The binder covers a mostly helical patch of its target, an archaeal SUF system NifU family Fe-S cluster assembly protein. Acidic, polar and hydrophobic side chains share this surface, with histidines in the loops at its edge. The binder, an 82-residue minibinder, meets it with its second and third helices.

Target sequence: MNQETHPSLVNPLILKNQIGEDLSETEEIYKENIIDHYKHPHNKGEIEHTTSHRELNTSCGDELTIYLNINNNIIENISFTGHGCAISQASVSMLTDKLKGMSVEQAQQISQEDILNLLGIPISYVRMKCALLSLKTVQGALC

Starting binder: SELARLRRELEELRGEPDPEVRYYRRLALAALRTLEKMAEQARKEGPESVNSREARNILKILRYALRRAQRAAREARRRARR

Folding the sequences together gives this model.
């Protein structure tokens, strides 16, 4: 069942037409968006909050604290503090934008794939912990 | 259409000399071109031929970059009036 061969994988012309010509332009868009979120983070700073949670990536020293202002099961405001690589900082900047206004229930369903889709570029194995530190920190704050 | 409107707004920023305006306009224009290609593909081959999640992400980037370019242009014009 797993590992079925997909017809699209064996037709390189169709793959090139659907993703190849615009692949570098689309990837560049996501890369530039990551850089912008790193240089100009959204929602950075401490706010008045009902709960907070801190996570540390002991491998590289990346650190995030998430602050949530929850009212009537809605995340009315969210912010973060901390430091880390461009991937971790951009990830939390993007995730906090996504969570603002979301119900706690919906926020608890955010997956690792959702984070990777926000970043939009392939994330290497080495960088995966950086990319997902934001989600881990939010999940801790929502416990 | 929304893409046509966003294209007109980007065109209004053409020629602005401020480096921040030029940067965000370039990013927004790249996102717009990608969305226009996706919309054409969806029209010709059906909506299933386009990754809707990717389209939504790129549209968010376009809107953000456009807002930043417009803000930078307003700030640059204020400085120039002095």
């Amino acid at each position: 069942m797993n590992q079925e061969t997909h017809p699209s994988l064996v037709n390189p012309l169709i793959l090139k037409n659907q993703i190849g010509e615009d692949l570098s332009e689309t990837e560049e868009i996501y890369k530039e968006n990551i850089i912008d979120h790193y240089k100009h983070p959204h929602n950075k700073g401490e706010i008045e909050h009902t709960t907070s949670h801190r996570e540390l990536n002991t491998s590289c020293g990346d650190e995030l604290t998430i602050y949530l202002n929850i009212n009537n099961n809605i995340i009315e405001n969210i912010s973060f503090t901390g430091h880390g690589c461009a991937i971790s900082q951009a990830s939390v900047s993007m995730l906090t934008d996504k969570l603002k206004g979301m119900s706690v229930e919906q926020a608890q369903q955010i997956s690792q794939e959702d984070i990777l889709n926000l970043l939009g570029i392939p994330i290497s194995y080495v960088r995966m912990k950086c990319a997902l530190l934001s989600l881990k920190t939010v999940q801790g704050a929502l416990c | 259409s929304e893409l046509a409107r966003l294209r007109r707004e980007l065109e209004e920023l053409r020629g602005e000399p401020d480096p921040e305006v030029r940067y965000y306009r370039r990013l927004a224009l790249a996102a717009l071109r990608t969305l226009e290609k996706m919309a054409e593909q969806a029209r010709k081959e059906g909506p299933e031929s386009v990754n809707s999640r990717e389209a939504r992400n790129i549209l968010k980037i376009l809107r953000y970059a456009l807002r930043r370019a417009q803000r930078a242009a307003r700030e640059a014009r204020r400085r120039a009036r002095r």

Every structure and outcome here is computed by a model, so treat each as plausible but untested. Each round edits the running best, which is at first the starting binder.

## Round 1

The binder's K37, on helix 2, forms a salt bridge with the target's D22. What does K37H do?

The variant ranks worse, and the model cannot place it reliably. Histidine is shorter than lysine and mostly uncharged, so it probably cannot sustain the bridge.

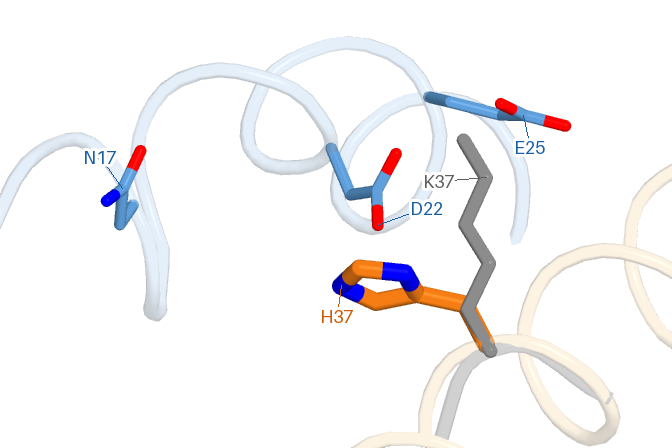
K37H laid onto the earlier pose near target N17, D22 and E25, with the old side chain gray, the new one orange and target residues blue. Only one of the repeated predictions is pictured each time, with dashes for its possible hydrogen bonds; the description keeps to bonds found in a majority of the models.

## Round 2

What about K37V/I58L, which changes that same bridging lysine along with binder I58, a helix 3 residue that grazes target T26 and Y30?

The pair underperforms in silico, with no dependable binding position. Valine cannot form a salt bridge and leucine has a different shape from isoleucine, so either edit could be responsible.

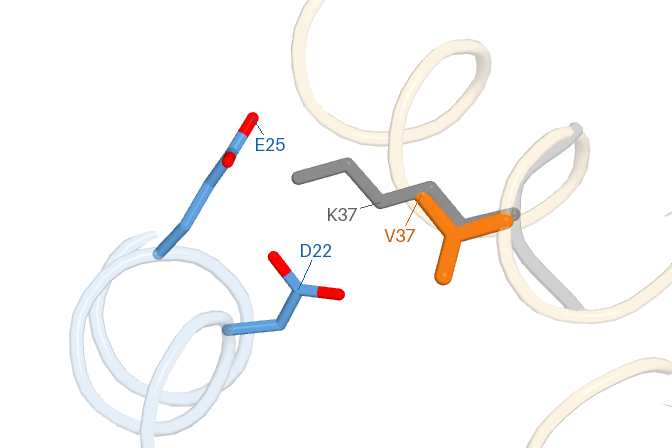
K37V on the earlier pose, with target D22 and E25.

## Round 3

Binder T34 on helix 2 brushes target E25, T26 and I29, while binder E54 on helix 3 brushes target T26 and Y30. How does T34V/E54Q fare?

It is predicted to bind better and becomes the running best. V34 rests against target E25 and I29, Q54 against T26 and Y30, and binder I58 now leans on Y30 too. Valine replaces a hydroxyl with a methyl beside a hydrophobic residue, and glutamine removes a negative charge near an acidic surface. Either or both may help.

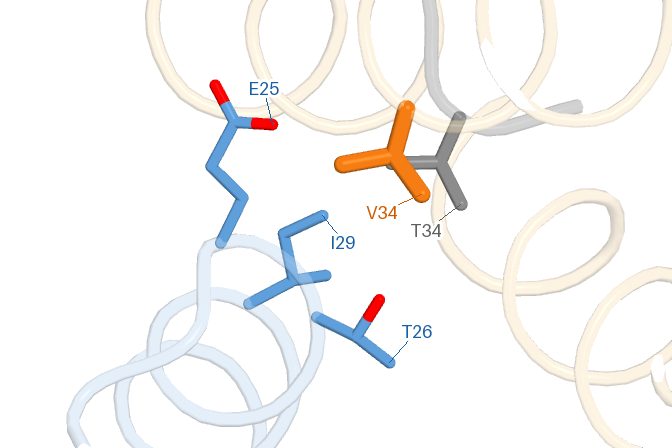
T34V with target E25, T26 and I29.

## Round 4

Binder Q54 now lies against target T26 and Y30. What happens when Q54N shortens it by one carbon?

The modelled interface improves, and N54 is carried forward. It makes a hydrogen bond to target Y30, suggesting that the shorter side chain holds its amide at a more suitable distance.

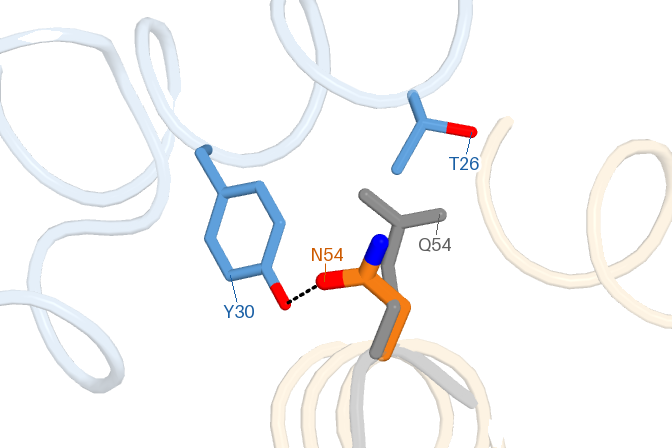
Q54N with target T26 and Y30, the old binder laid onto the new pose.

## Round 5

On helix 3, binder R68 only skims target D36 and H40. How does R68I compare?

This edit is expected to hurt. I68 makes no lasting contact, the binder settles differently, and its L27 loses touch with target I29. Arginine's positive charge near the acidic D36 may matter despite the light contact.

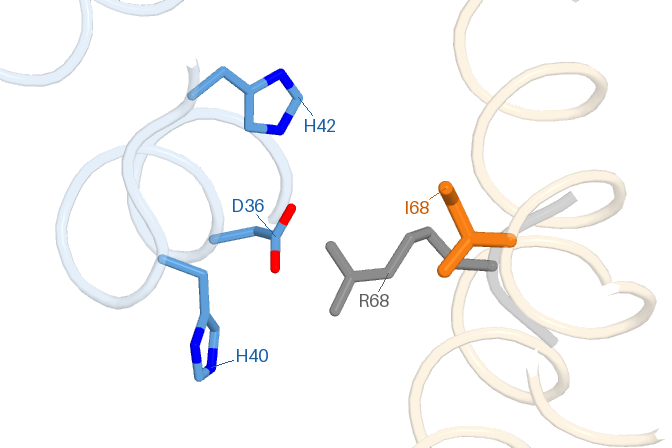
R68I with target D36, H40 and H42.

## Round 6

In the running best, binder I58 nestles against target T26, I29 and Y30. What follows from I58A?

The design ranks far worse, and its placement becomes uncertain. Alanine probably leaves a hollow where isoleucine filled the space between these side chains.

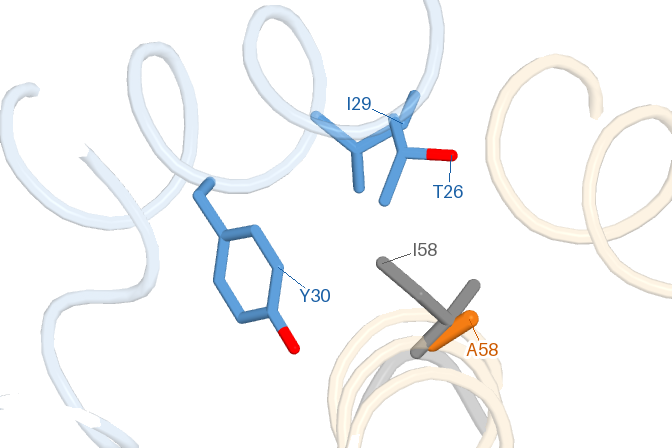
I58A on the earlier pose, with target T26, I29 and Y30.

## Round 7

Binder M38, on helix 2, has only glancing contact with target T26. What is the effect of M38Q?

Predicted binding is much worse, and the model finds no convincing arrangement. So light a contact does not explain this, though methionine may support the binder's own hydrophobic packing.

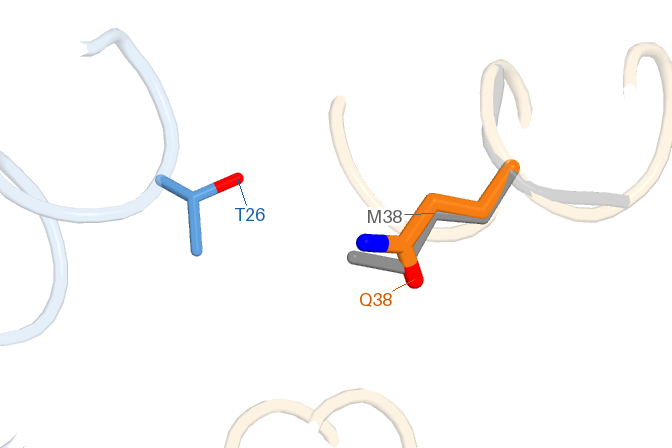
M38Q on the earlier pose, with target T26.

## Round 8

Binder R22, also on helix 2, has no consistent partner on the target. Does R22Y change anything?

The variant ranks worse. The tyrosine finds no partner either, so the contacts leave the result unexplained.

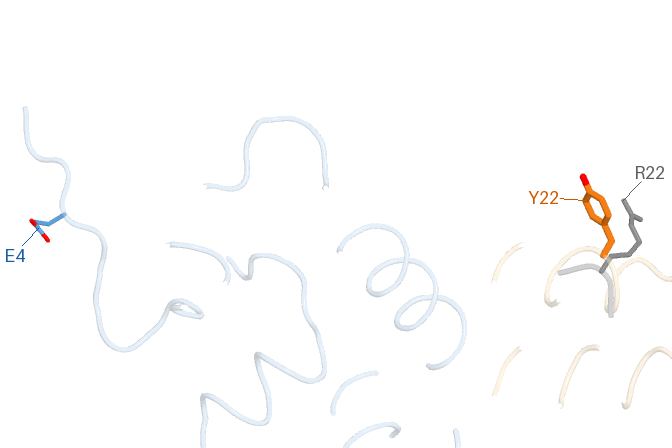
R22Y with target E4.

## Round 9

On helix 3, binder I61 sits against target I29, Y30 and N33, and binder Y64 hydrogen-bonds to target D36 while touching H42. How does I61V/Y64F do?

It underperforms badly in silico and cannot be positioned with confidence. Valine takes a carbon from a central contact, and phenylalanine lacks the bonding hydroxyl. This round alone cannot separate their effects.

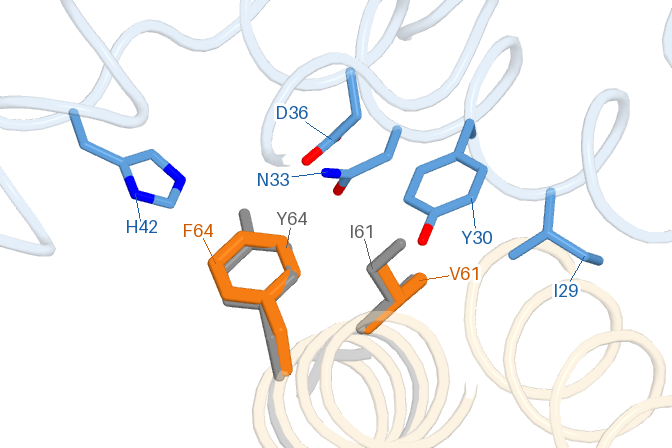
I61V/Y64F on the earlier pose, with target I29, Y30, N33, D36 and H42.

## Round 10

Binder I58 still lies against target T26, I29 and Y30. What if I58H puts a ring there?

The design is predicted to bind far worse, with no reliable placement. Taken with alanine, this suggests that the spot needs hydrophobic bulk of the right shape, which a flat, polar histidine does not supply.

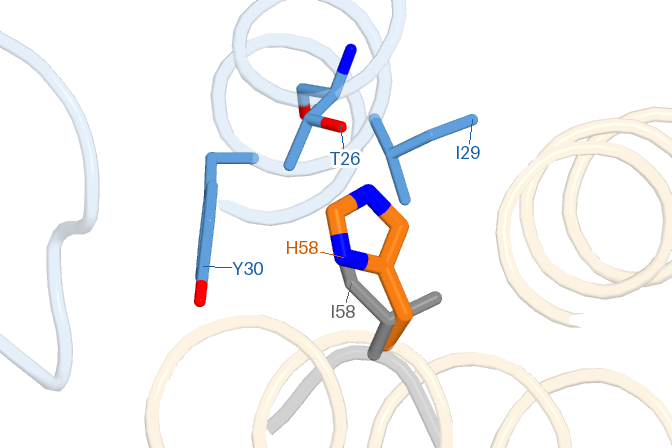
I58H on the earlier pose, with target T26, I29 and Y30.

## Round 11

In the running best, the salt bridge from binder K37 goes to target E25. How does K37F fare?

It ranks much worse, and the model settles on no clear complex. Histidine, valine and phenylalanine all give up lysine's full charge and long reach, which this acidic corner appears to favor.

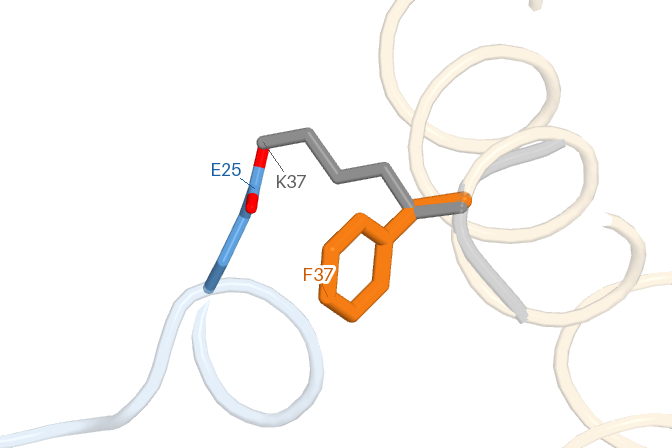
K37F on the earlier pose, with target E25.

## Round 12

Binder Y24, on helix 2, both touches and hydrogen-bonds to target D36. What comes of removing its hydroxyl with Y24F?

The modelled interface deteriorates. The ring stays against D36, and binder A31 gains contact with target I29, but the hydrogen bond is gone. That loss is the likely cost.

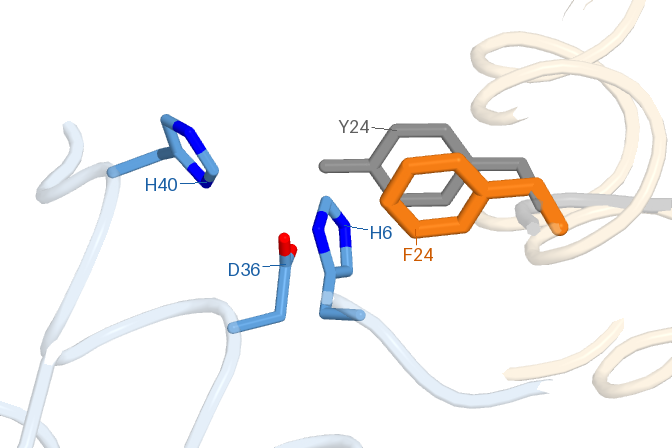
Y24F with target H6, D36 and H40.

## Round 13

Binder R26, on helix 2, makes no persistent contact with the target. What does R26N bring?

The variant is predicted to bind much worse, and its position is unresolved. Contacts give no explanation, although asparagine is less favorable in a helix and the edit removes a positive charge.

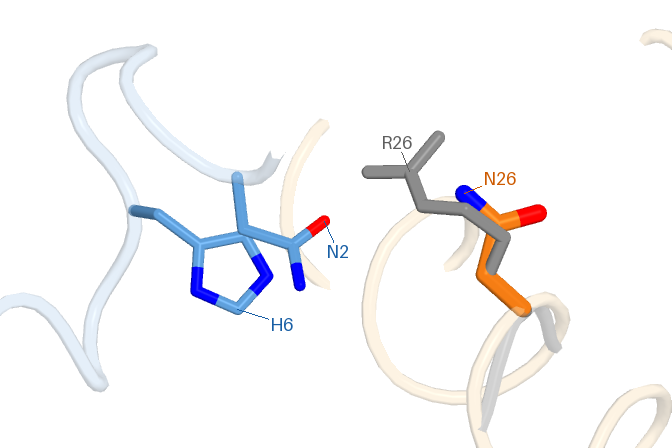
R26N on the earlier pose, with target N2 and H6.

## Round 14

Binder A31, on helix 2, just reaches target I29. What happens with the much larger side chain of A31Y?

The edit is expected to hurt greatly, and no trustworthy complex emerges. The helices probably lie too close here to admit a tyrosine.

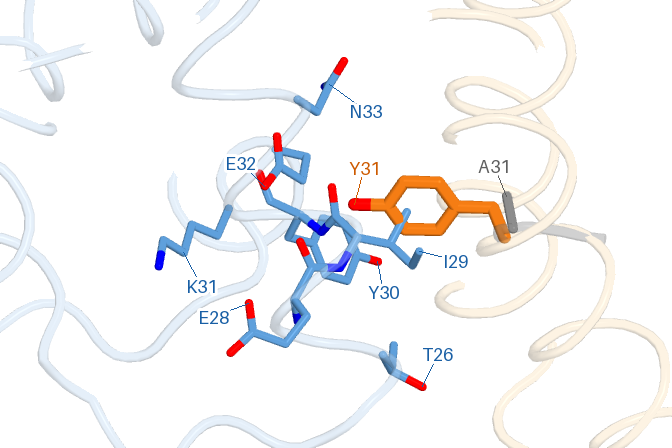
A31Y on the earlier pose, with target T26 and E28 through N33.

## Round 15

Binder Y64 hydrogen-bonds to target D36 and rests on H42. How does Y64T compare?

It ranks about the same, and the running best keeps its tyrosine. T64 has no regular contact with the target, while binder A31 and N54 gain contact with target I29 and Y30, respectively. These gains may offset the loss. Y64 thus looks dispensable, which casts suspicion on I61V in round 9, although phenylalanine need not behave like threonine.

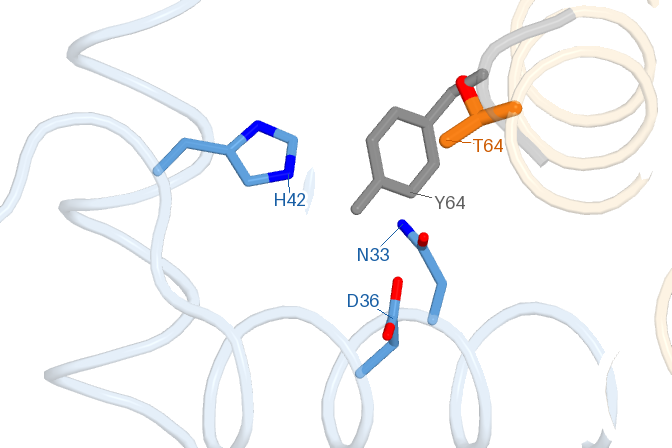
Y64T with target N33, D36 and H42.

## Round 16

Binder L27, on helix 2, lies against target I29 and E32. What does L27F do?

The variant outperforms the running best by a wide margin in silico and replaces it. F27 lies across target E32 and N33, while binder A31 closes on target I29 and binder N54 on target Y30. The broad ring likely covers this part of the target helix better than leucine and helps seat the rest of the binder.

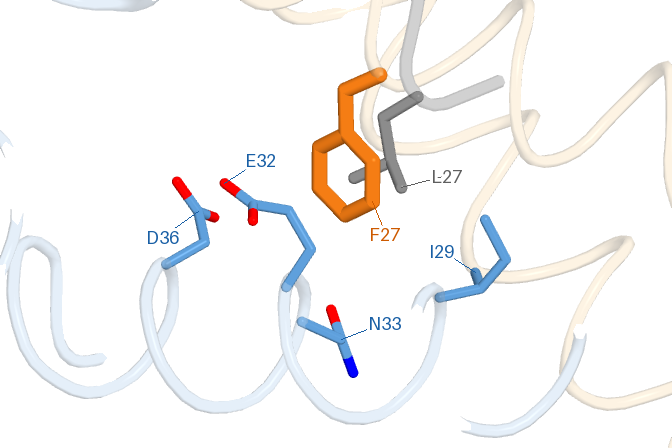
L27F with target I29, E32, N33 and D36.

## Round 17

On helix 3, binder R53 rests against target N117, and binder R68 skims target D36 and H40. What is the result of R53Q/R68N?

The pair is predicted to bind worse. Q53 only grazes target Y30, and N68 has no stable partner. Binder N57 gains a hydrogen bond to the backbone of target N117, but binder Y23 loses contact with target H6. Removing positive charge near an acidic target may be the cost, though neither edit can be singled out.

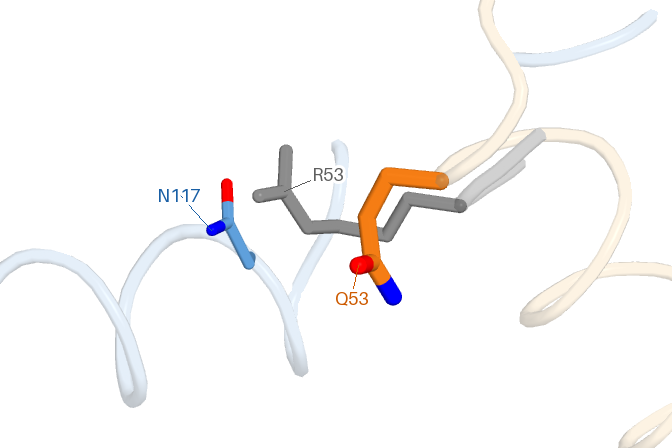
R53Q with target N117.

## Round 18

Binder N57, on helix 3, touches and hydrogen-bonds to target Y30. What happens when N57Q adds a carbon?

The modelled interface deteriorates sharply. The binder moves, leaving Q57 in faint contact with target E21. Binder Y23 loses target H6, and binder N54 no longer rests against target Y30. The longer side chain probably cannot fit where asparagine made its bond.

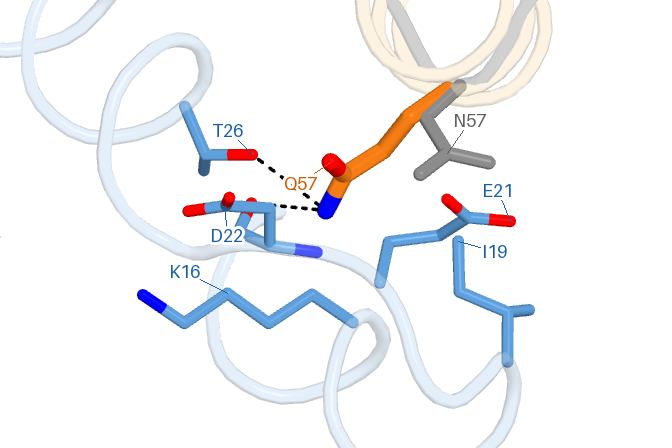
N57Q with target K16, I19, E21, D22 and T26, the old binder laid onto the new pose.

## Round 19

Binder E45, on helix 2, has no regular target contact, while binder N54 touches and hydrogen-bonds to target Y30. How does E45N/N54Q fare?

It ranks worse. N45 stays out of contact, Q54 lies against target T26 and Y30 without the hydrogen bond, and binder Y23 loses target H6. This agrees with round 4's preference for asparagine, though E45N may contribute.

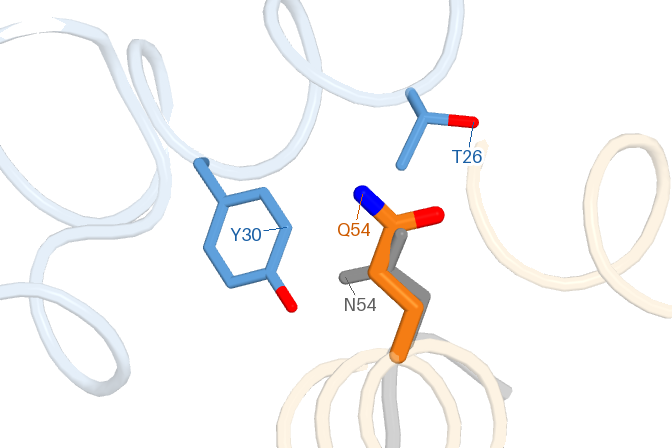
N54Q with target T26 and Y30.

## What the target favors

The best design overall comes from round 16 and carries L27F/T34V/E54N relative to the start. It is predicted to bind far better than the starting binder, and the model is confident of its interface.

Final binder: SELARLRRELEELRGEPDPEVRYYRRFALAALRVLEKMAEQARKEGPESVNSRNARNILKILRYALRRAQRAAREARRRARR

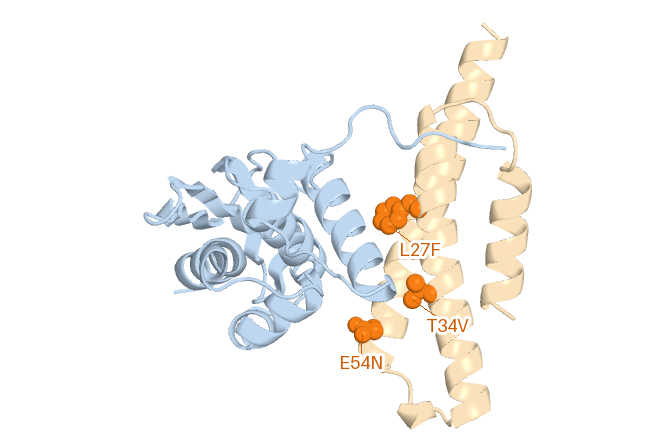
The final complex, with the target pale blue, the binder pale orange and side chains that differ from the start as orange spheres.

The predictions favor a close hydrophobic fit around target T26, I29 and Y30. Binder I58 and I61 supply branched bulk, A31 stays small, and V34 fits alongside, although V34 was introduced, and I61 changed, only in paired edits. Next to them, phenylalanine at binder position 27 covers target E32 and N33 and gives the largest predicted gain.

The polar contacts appear to need the right length and charge. The model prefers asparagine to glutamine at binder positions 54 and 57, both bonding to target Y30. It also favors binder K37 for its salt bridge to target E25, and binder Y24 for its hydrogen bond to target D36. Binder Y23 bonds to target E32 but was never edited, while binder Y64 can give way to threonine with little predicted change.

The predictions argue against shrinking binder I58 or making it polar, putting a large ring at A31, and lengthening N57. They also discourage giving up the binder's positive charges, since every variant that did so ranked worse. Even binder residues with little or no target contact, such as R22, R26, M38 and R68, should not be assumed free to change.